Side-chain changes in a minibinder against a YdhG-like domain-containing protein

A tyrosine on one strand of this bacterial YdhG-like domain-containing protein lay beneath successive turns of a helix in a 65-residue minibinder, offering a ring for packing and a hydroxyl for hydrogen bonding. All structures and binding effects described here were computed, not observed.

Target sequence: MADAKTKPTAASVDEYLASRATAQQLVDCHAIMAICARVTGHPPVMWGPSIVGFGSYSYRYDSGHSGTSCLTGLAVRGKELVVYLMVEDPAQMELLTRLGKHRRTAACLYLKRLADVDTAVLEQLIAASVADLQRRYPGATPA

Starting binder: MNDLEKLLEELKEEGIIKDPPDIMYAYMAYHEWADETGIDFDEDNATEEEKASLRDYIVEYLKSQ

Here is the predicted structure of the unmutated complex.
């Protein structure tokens, strides 16, 4: 089996953030990281060159394909902060209506500023995604 | 729906993207590919060759998981 491209590394999270984040984004990143650490029970770790990941889980398909991923994470991409989380359930869709200003895809939440959103709602979205992954892949590594 | 979202829907229809890890990995792969190439699908100006390059990158990334 080939190694996954996105894997935990020993690279510095602080150096990554300093290289990419504005002063405002850096403050917002630390707030989001605190949420992710609280929800997952894990400290931030660089996954590949550009993802600050929290926790991990392992998955295996019936075909024998397998891998490991972080439970959630964030990245700084230009003017936006990216939070990696699944957005599939109707309950998550309802939370998104109350979140505030954002752009989203099925697995990404894009925010310009944390001040534009309700952080309690953001925490609920992250927690719902993490709980769903832990339920689906019960071999996830606990803290 | 932007060009990345259309591509991911195609991969879903083909059965290449099946579960939440696949979707999340596909976006992570796209972000890594974009960093390496400097191409931004958010502007909707990628050529067919660039779209094919991204597709191959995502498929190979998912197969390597």
């Amino acid at each position: 089996m080939a190694d996954a491209k996105t894997k935990p590394t020993a690279a510095s999270v602080d150096e990554y953030l300093a290289s990419r984040a504005t002063a405002q984004q850096l403050v917002d990143c630390h707030a989001i990281m605190a949420i992710c650490a609280r929800v997952t029970g894990h400290p931030p770790v660089m996954w590949g060159p550009s993802i600050v990941g929290f926790g991990s889980y392992s998955y295996r398909y019936d075909s024998g394909h397998s891998g490991t991923s972080c439970l959630t994470g964030l990245a700084v991409r230009g003017k936006e902060l990216v939070v990696y989380l699944m957005v599939e359930d109707p309950a998550q869709m309802e939370l998104l209506t109350r979140l505030g200003k954002h752009r989203r895809t099925a697995a990404c939440l894009y925010l310009k500023r944390l001040a534009d959103v309700d952080t309690a709602v953001l925490e609920q979205l992250i927690a719902a995604s993490v709980a769903d992954l832990q339920r689906r892949y019960p071999g996830a590594t606990p803290a | 729906m932007n060009d990345l979202e259309k591509l991911l829907e195609e991969l879903k229809e083909e059965g290449i993207i099946k579960d939440p890890p696949d979707i999340m990995y596909a976006y992570m792969a796209y972000h890594e590919w974009a960093d390496e190439t400097g191409i931004d699908f958010d502007e909707d100006n990628a050529t067919e060759e660039e779209k094919a390059s991204l597709r191959d990158y995502i498929v190979e990334y998912l197969k390597s998981q």

That tyrosine, target Y84, met M24, M28 and H31 of binder helix 2. Each design changed the best binder so far, termed the incumbent, and was compared with it.

(1) Y27F+A34K altered helix 2, where Y27 lay against target T105, A107 and C108, and A34 grazed target R77. With both changes in place, the binder was predicted to bind as before. F27 kept the same packing, suggesting that the hydroxyl was dispensable, while K34 put a like charge near R77.

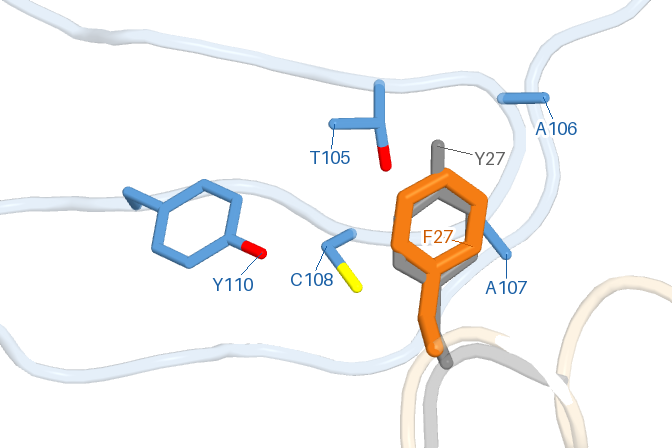
Y27F beside target T105, A107 and C108, with the old side chain gray, the new one orange and target residues blue. The close-ups each come from a single predicted structure, whose polar contacts are dashed; the description keeps to bonds found in a majority of the models.

(2) P21R+Y57I replaced a helix 2 proline that contacted target Y57, Y59 and Y137, and a helix 3 tyrosine with no steady target contact. Following these changes, the target was expected to be bound as well as by the incumbent. R21 kept target Y57 and Y137 and exchanged Y59 for L133, perhaps an even trade.

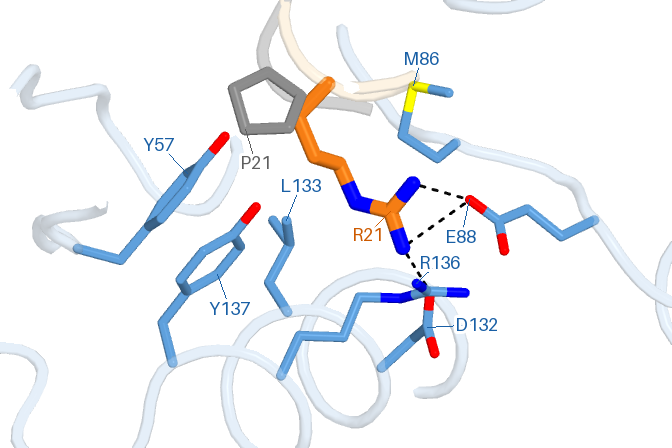
P21R among target Y57, L133, R136 and Y137.

(3) A34T enlarged the helix 2 alanine at the edge of target R77. All told, the variant bound no differently in the model. T34 formed a hydrogen bond to R77, which may have done little more than replace one to water.

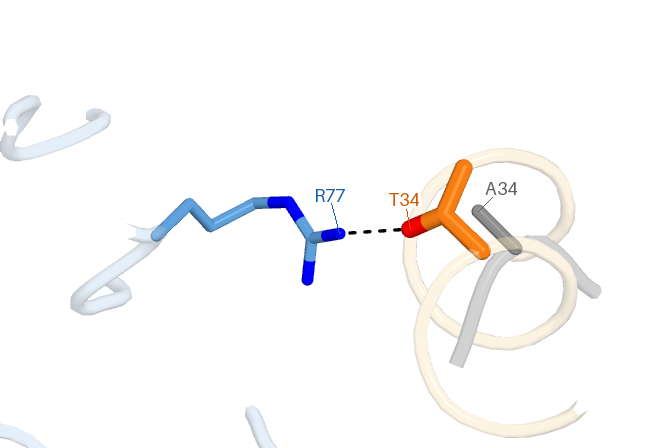
A34T beside target R77.

(4) D22W+Q65Y changed D22 in helix 2, which packed against and hydrogen-bonded to target Y61, and the terminal Q65, which hydrogen-bonded to target Y59 and H65. Against the incumbent, predicted binding was equivalent. W22 preserved both kinds of contact with target Y61. Y65 kept the backbone bond to target H65 and rested on A4 and Y59.

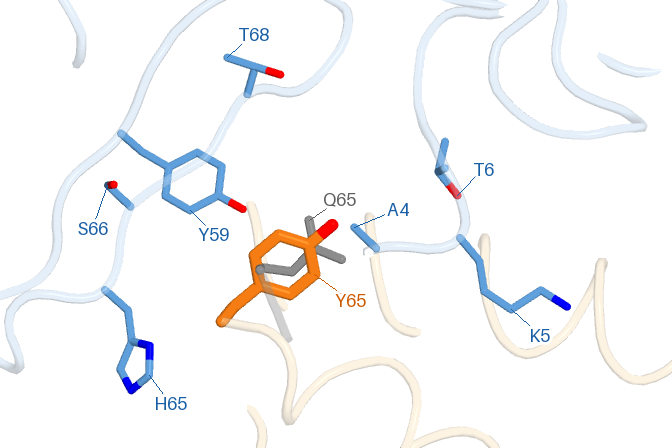
Q65Y near target A4, Y59 and H65.

(5) Y27K put lysine in place of the helix 2 ring that covered target T105, A107 and C108. The variant was predicted to bind worse and was dropped. It could not be placed reliably on the target. Since phenylalanine had been tolerated, this patch probably suited an aromatic ring better than a flexible, charged chain.

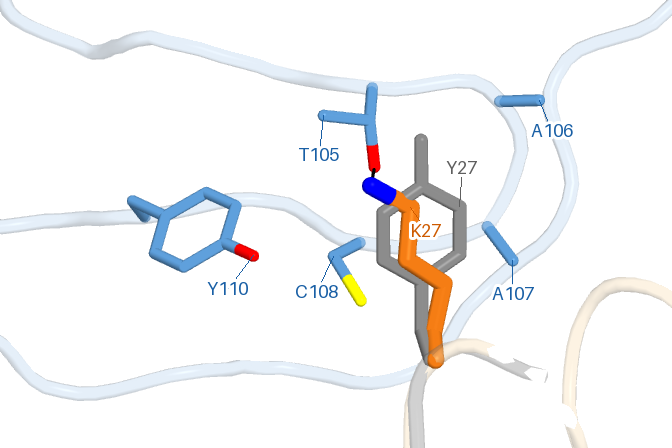
Y27K with target T105, A107 and C108.

(6) K63L replaced a helix 3 lysine that only brushed target H65. The change was classed as neutral for predicted affinity. L63 found no lasting partner, consistent with a peripheral position.

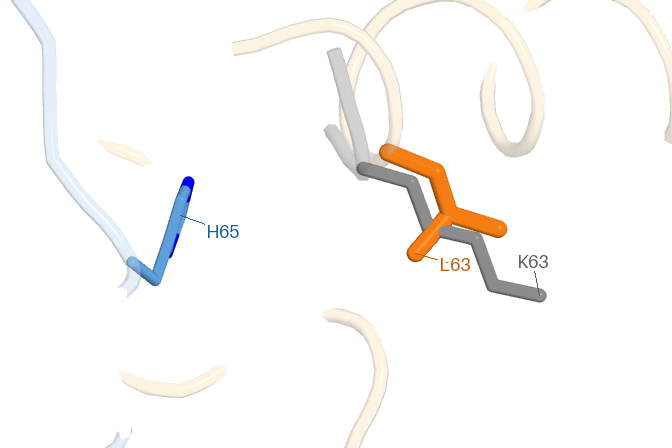
K63L near target H65.

(7) D22W+D42W changed the aspartate on target Y61 and a loop aspartate salt-bridged to target R103. With both tryptophans present, modelled binding stayed as before. W22 again retained its hydrogen bond, and W42 lay against target R103, T105 and Y110, possibly making up in packing for the lost salt bridge.

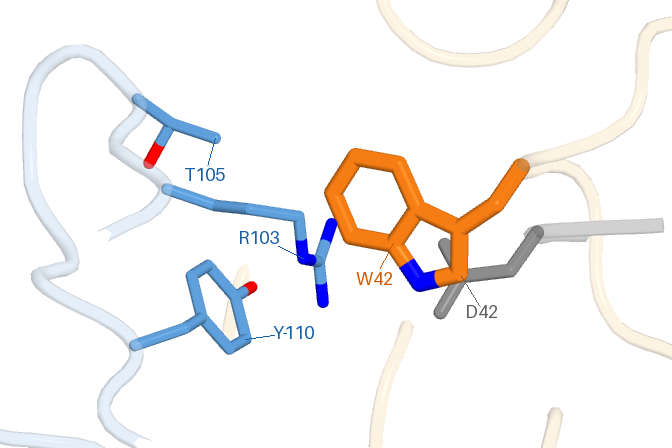
D42W with target R103, T105 and Y110.

(8) I23L reshaped a helix 2 side chain in marginal contact with target A106 and A107. Afterwards, the target was predicted to be bound just as well. L23 also approached target M86 and E88, but apparently too lightly to matter.

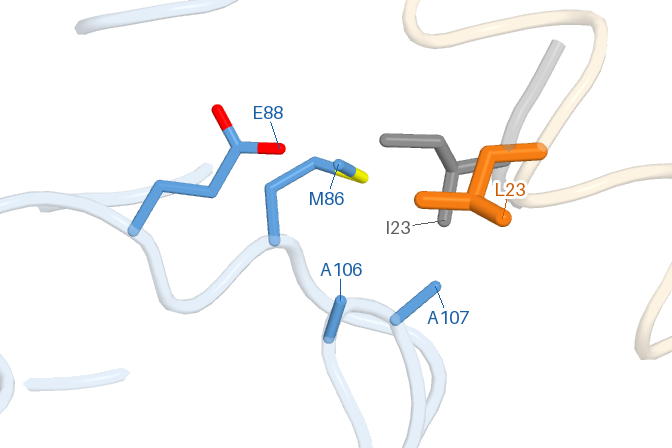
I23L among target M86, E88, A106 and A107.

(9) S64H+Q65H altered the binder's C-terminal end, where S64 of helix 3 skimmed target D3, A4 and K5, and Q65 bonded to target Y59 and H65. Overall, computed binding was no different. The histidine at 64 made no steady contact, and that at 65 traded the hydrogen bonds for packing on target T6, suggesting that those bonds were replaceable.

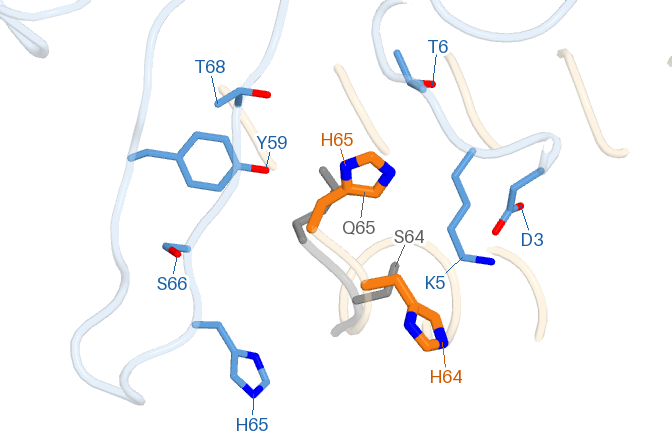
S64H+Q65H near target D3, K5, T6, Y59 and H65.

(10) H31Q replaced a helix 2 histidine that nestled against target R77, V82 and Y84, hydrogen-bonding to Y84, Y110 and, through its backbone, R77. Relative to the incumbent, predicted binding was worse. No dependable bound arrangement emerged. Glutamine can form hydrogen bonds, but probably could not reproduce the ring's combination of flat packing and bond geometry.

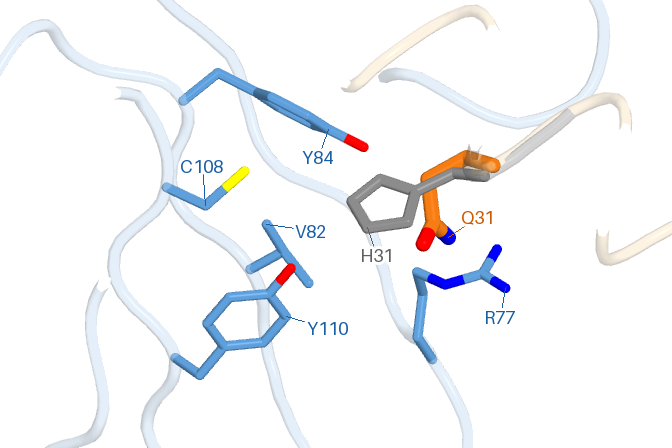
H31Q laid onto the earlier design's pose, with target R77, V82, Y84 and Y110.

(11) S64K lengthened the helix 3 serine that skimmed target D3, A4 and K5. The variant was predicted to bind better and was kept, replacing the starting binder as the incumbent. K64 reached target A2, so its length may have helped engage the target's N-terminal segment. Binder H31 also gained packing on target Y110, but had done so in several neutral designs.

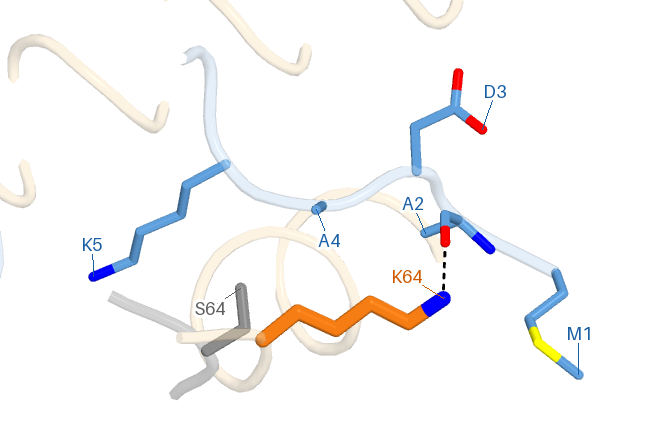
S64K beside target M1, A2, D3, A4 and K5.

(12) Y61F+Q65L changed binder Y61 in helix 3, then resting on target K5 and T6, and Q65, then loosely touching target K5, Y59, H65 and S66. The pair was classed as neutral for computed affinity. F61 had no steady contact, L65 made a backbone hydrogen bond to target Y61, and binder Y25 lost its hold on target T6, Y59 and T68. New contacts from binder D19, P20 and P21 may have compensated.

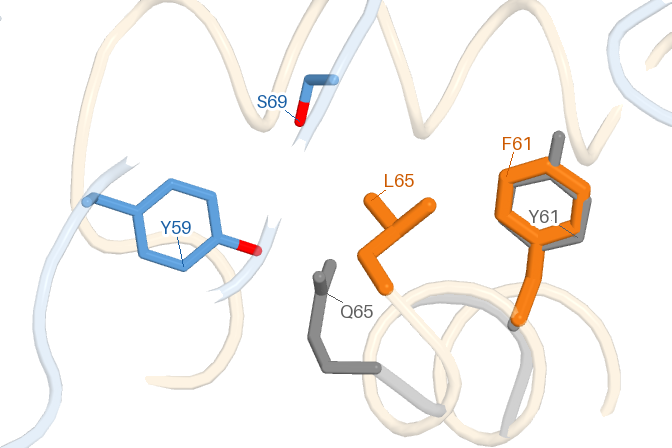
Y61F+Q65L with target Y59 and S69, the old binder laid onto the new pose.

(13) P20D+M28Y altered helix 2, where P20 lay against target M86 and R136, and M28 against target I51 and Y84. Once both were introduced, the binder was predicted to bind far more tightly, and it became the incumbent, with S64K retained. D20 kept M86 and formed a salt bridge to R136, despite the like charge of nearby target E88. Y28 kept the methionine's partners and extended to target T6. Charge pairing, broader packing or both could explain the gain, as neither change was tried alone.

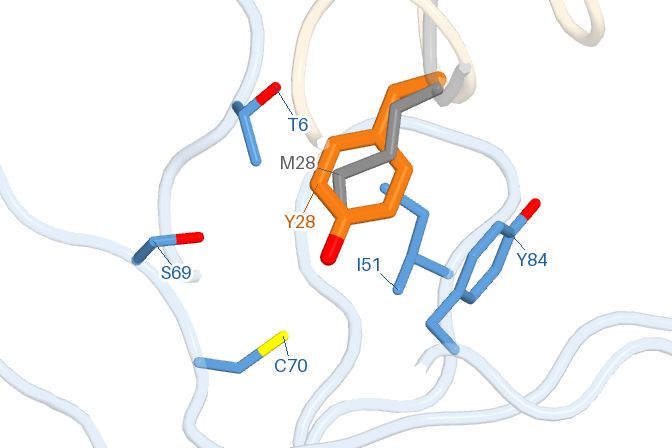
M28Y among target T6, I51, S69, C70 and Y84.

(14) K18F+D35E changed a loop lysine lying on target Y61 and a helix 2 aspartate salt-bridged to target R20 and R77. Following these changes, the target was expected to be bound less well than by the incumbent. Both new residues kept those partners, so their own contacts did not explain the result. Binder H31 lost its backbone bond to R77, possibly reflecting a shift of the helix.

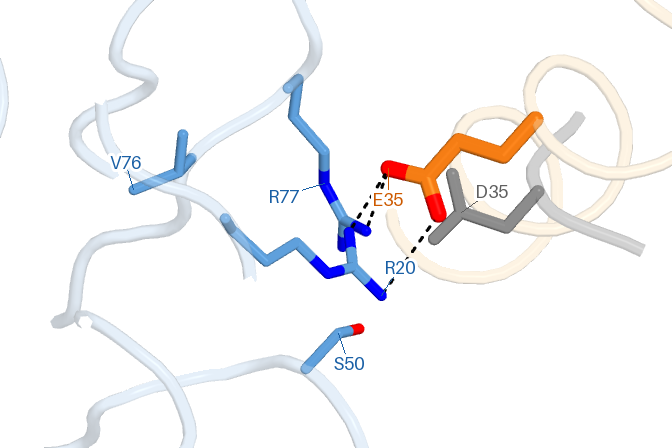
D35E with target R20, S50, V76 and R77.

(15) F41T replaced a loop phenylalanine that had no persistent contact with the target. All told, the variant bound far more weakly in the model. T41 gained a backbone hydrogen bond to target R103, but binder K18, D19 and D22 lost their packing on target Y61, and binder D42 neared the like-charged target E80. The phenylalanine may have supported the binder's own fold and thereby its placement.

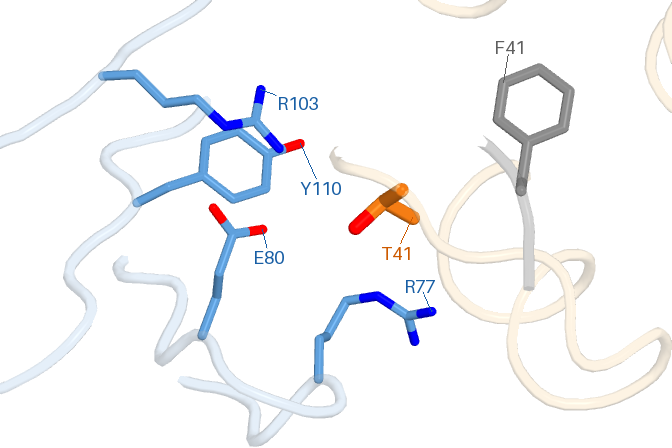
F41T with target R77, E80, R103 and Y110, the old binder laid onto the new pose.

(16) D22P changed the helix 2 aspartate that held target Y61 through packing and through backbone and side-chain hydrogen bonds. Against the incumbent, predicted binding was far worse. P22 made no steady contact, binder K18 and D19 came off target Y61, and binder D20 left target M86. Lacking an amide hydrogen and a polar side chain, proline probably broke the bonding and may have distorted the start of the helix.

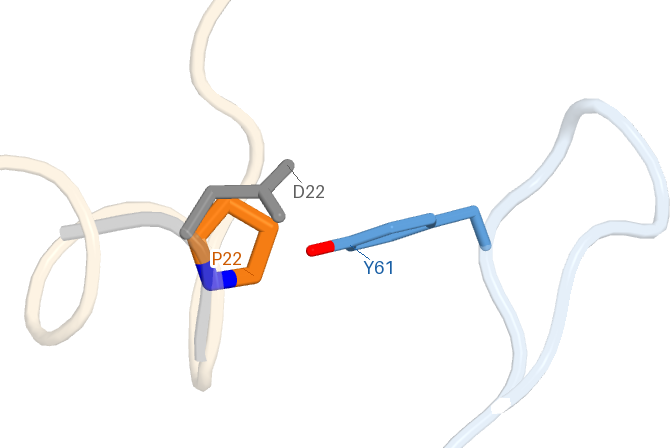
D22P beside target Y61.

(17) D22E added a methylene to the same aspartate on target Y61. The variant was predicted to bind worse and was set aside. E22 still lay against the ring but lost the hydrogen bonds. Since tryptophan had kept a bond and been tolerated in earlier paired changes, bonding geometry seemed to matter more than charge.

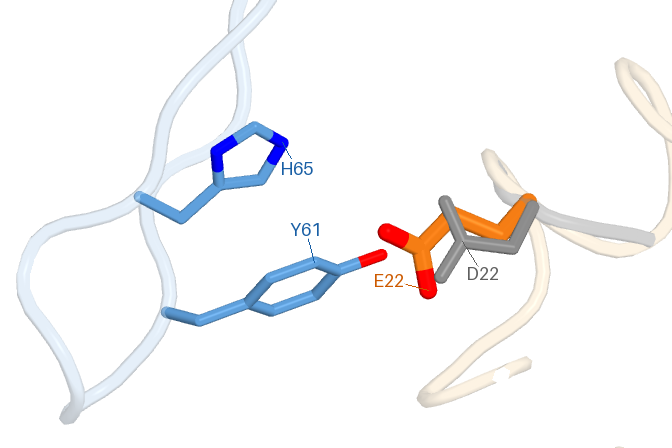
D22E with target Y61 and H65.

(18) D20G removed the helix 2 side chain that touched target M86 and paired with R136, near E88. The change was classed as greatly reducing predicted affinity. G20 held no steady contact, and binder D19 slipped from target Y61. The lost salt bridge and packing probably contributed, although glycine's flexibility may also have loosened the helix.

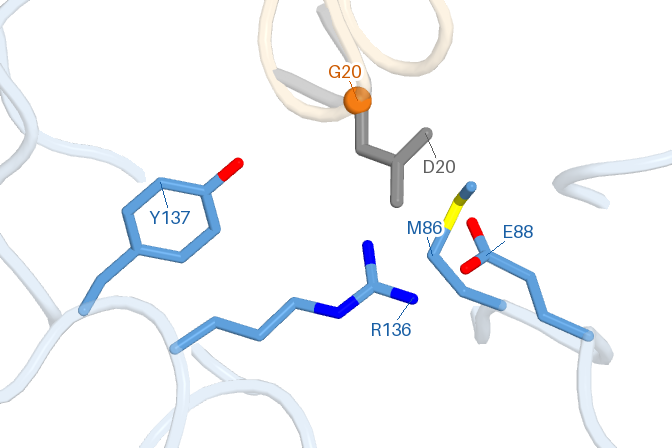
D20G among target M86, E88, R136 and Y137.

(19) E14K+Q65I changed a helix 1 glutamate without steady target contact, and Q65, which by then lay on target K5 and T6 and hydrogen-bonded to the T6 backbone. With both in place, the binder was predicted to bind far more loosely. K14 found no partner, I65 merely grazed target Y59 and S66, binder K64 lost target K5, and binder Y25 lost its bond to target Y59. Earlier replacements of Q65 had been tolerated, so its newer contacts may have mattered more, or the charge reversal may have disturbed the binder itself.

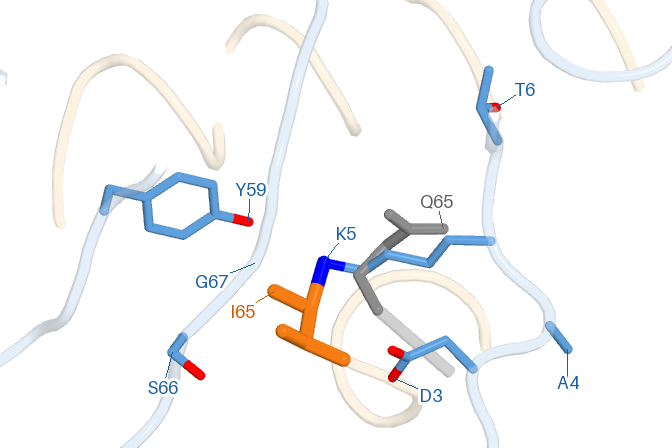
Q65I near target K5, T6, Y59 and S66.

The best binder overall was design 13, carrying P20D+M28Y+S64K. It was predicted to bind far better than the starting binder, and its interface was modelled with confidence.

Final binder: MNDLEKLLEELKEEGIIKDDPDIMYAYYAYHEWADETGIDFDEDNATEEEKASLRDYIVEYLKKQ

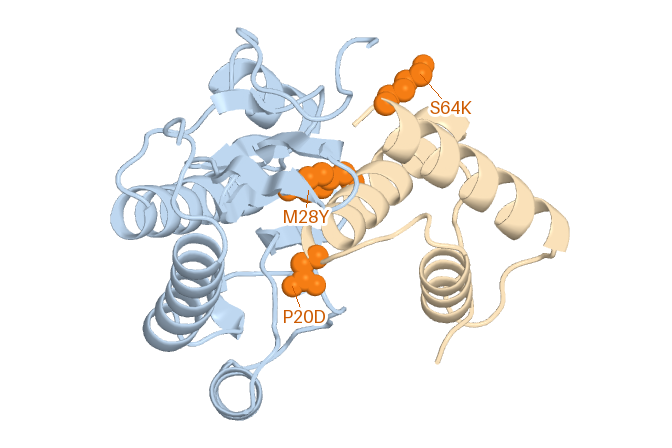
The final complex, with the target pale blue, the binder pale orange and the side chains of P20D+M28Y+S64K as orange spheres.

The predictions favored an interface carried by binder helix 2, with acidic ends and a largely aromatic middle. At the ends, D20 paired with target R136, and D35 with target R20 and R77. Between them, the preferred residues were one able to hydrogen-bond to target Y61 at position 22, an aromatic ring at 27 against target T105, A107 and C108, and histidine at 31 beside target Y84 and Y110. Tyrosine at 28, over target I51 and Y84, was favored together with D20. Binder M24 and Y25 added packing but were never varied. Outside this helix, the predictions favored lysine at 64, near the target's N-terminus, and retention of phenylalanine at 41.

Changes to avoid, on the same computed evidence, were glycine at 20, proline or glutamate at 22, lysine at 27, glutamine at 31 and threonine at 41, along with the pairs K18F+D35E and E14K+Q65I. The replacements tried at binder positions 21, 23, 34, 42, 57, 61 and 63 were tolerated but brought no predicted gain.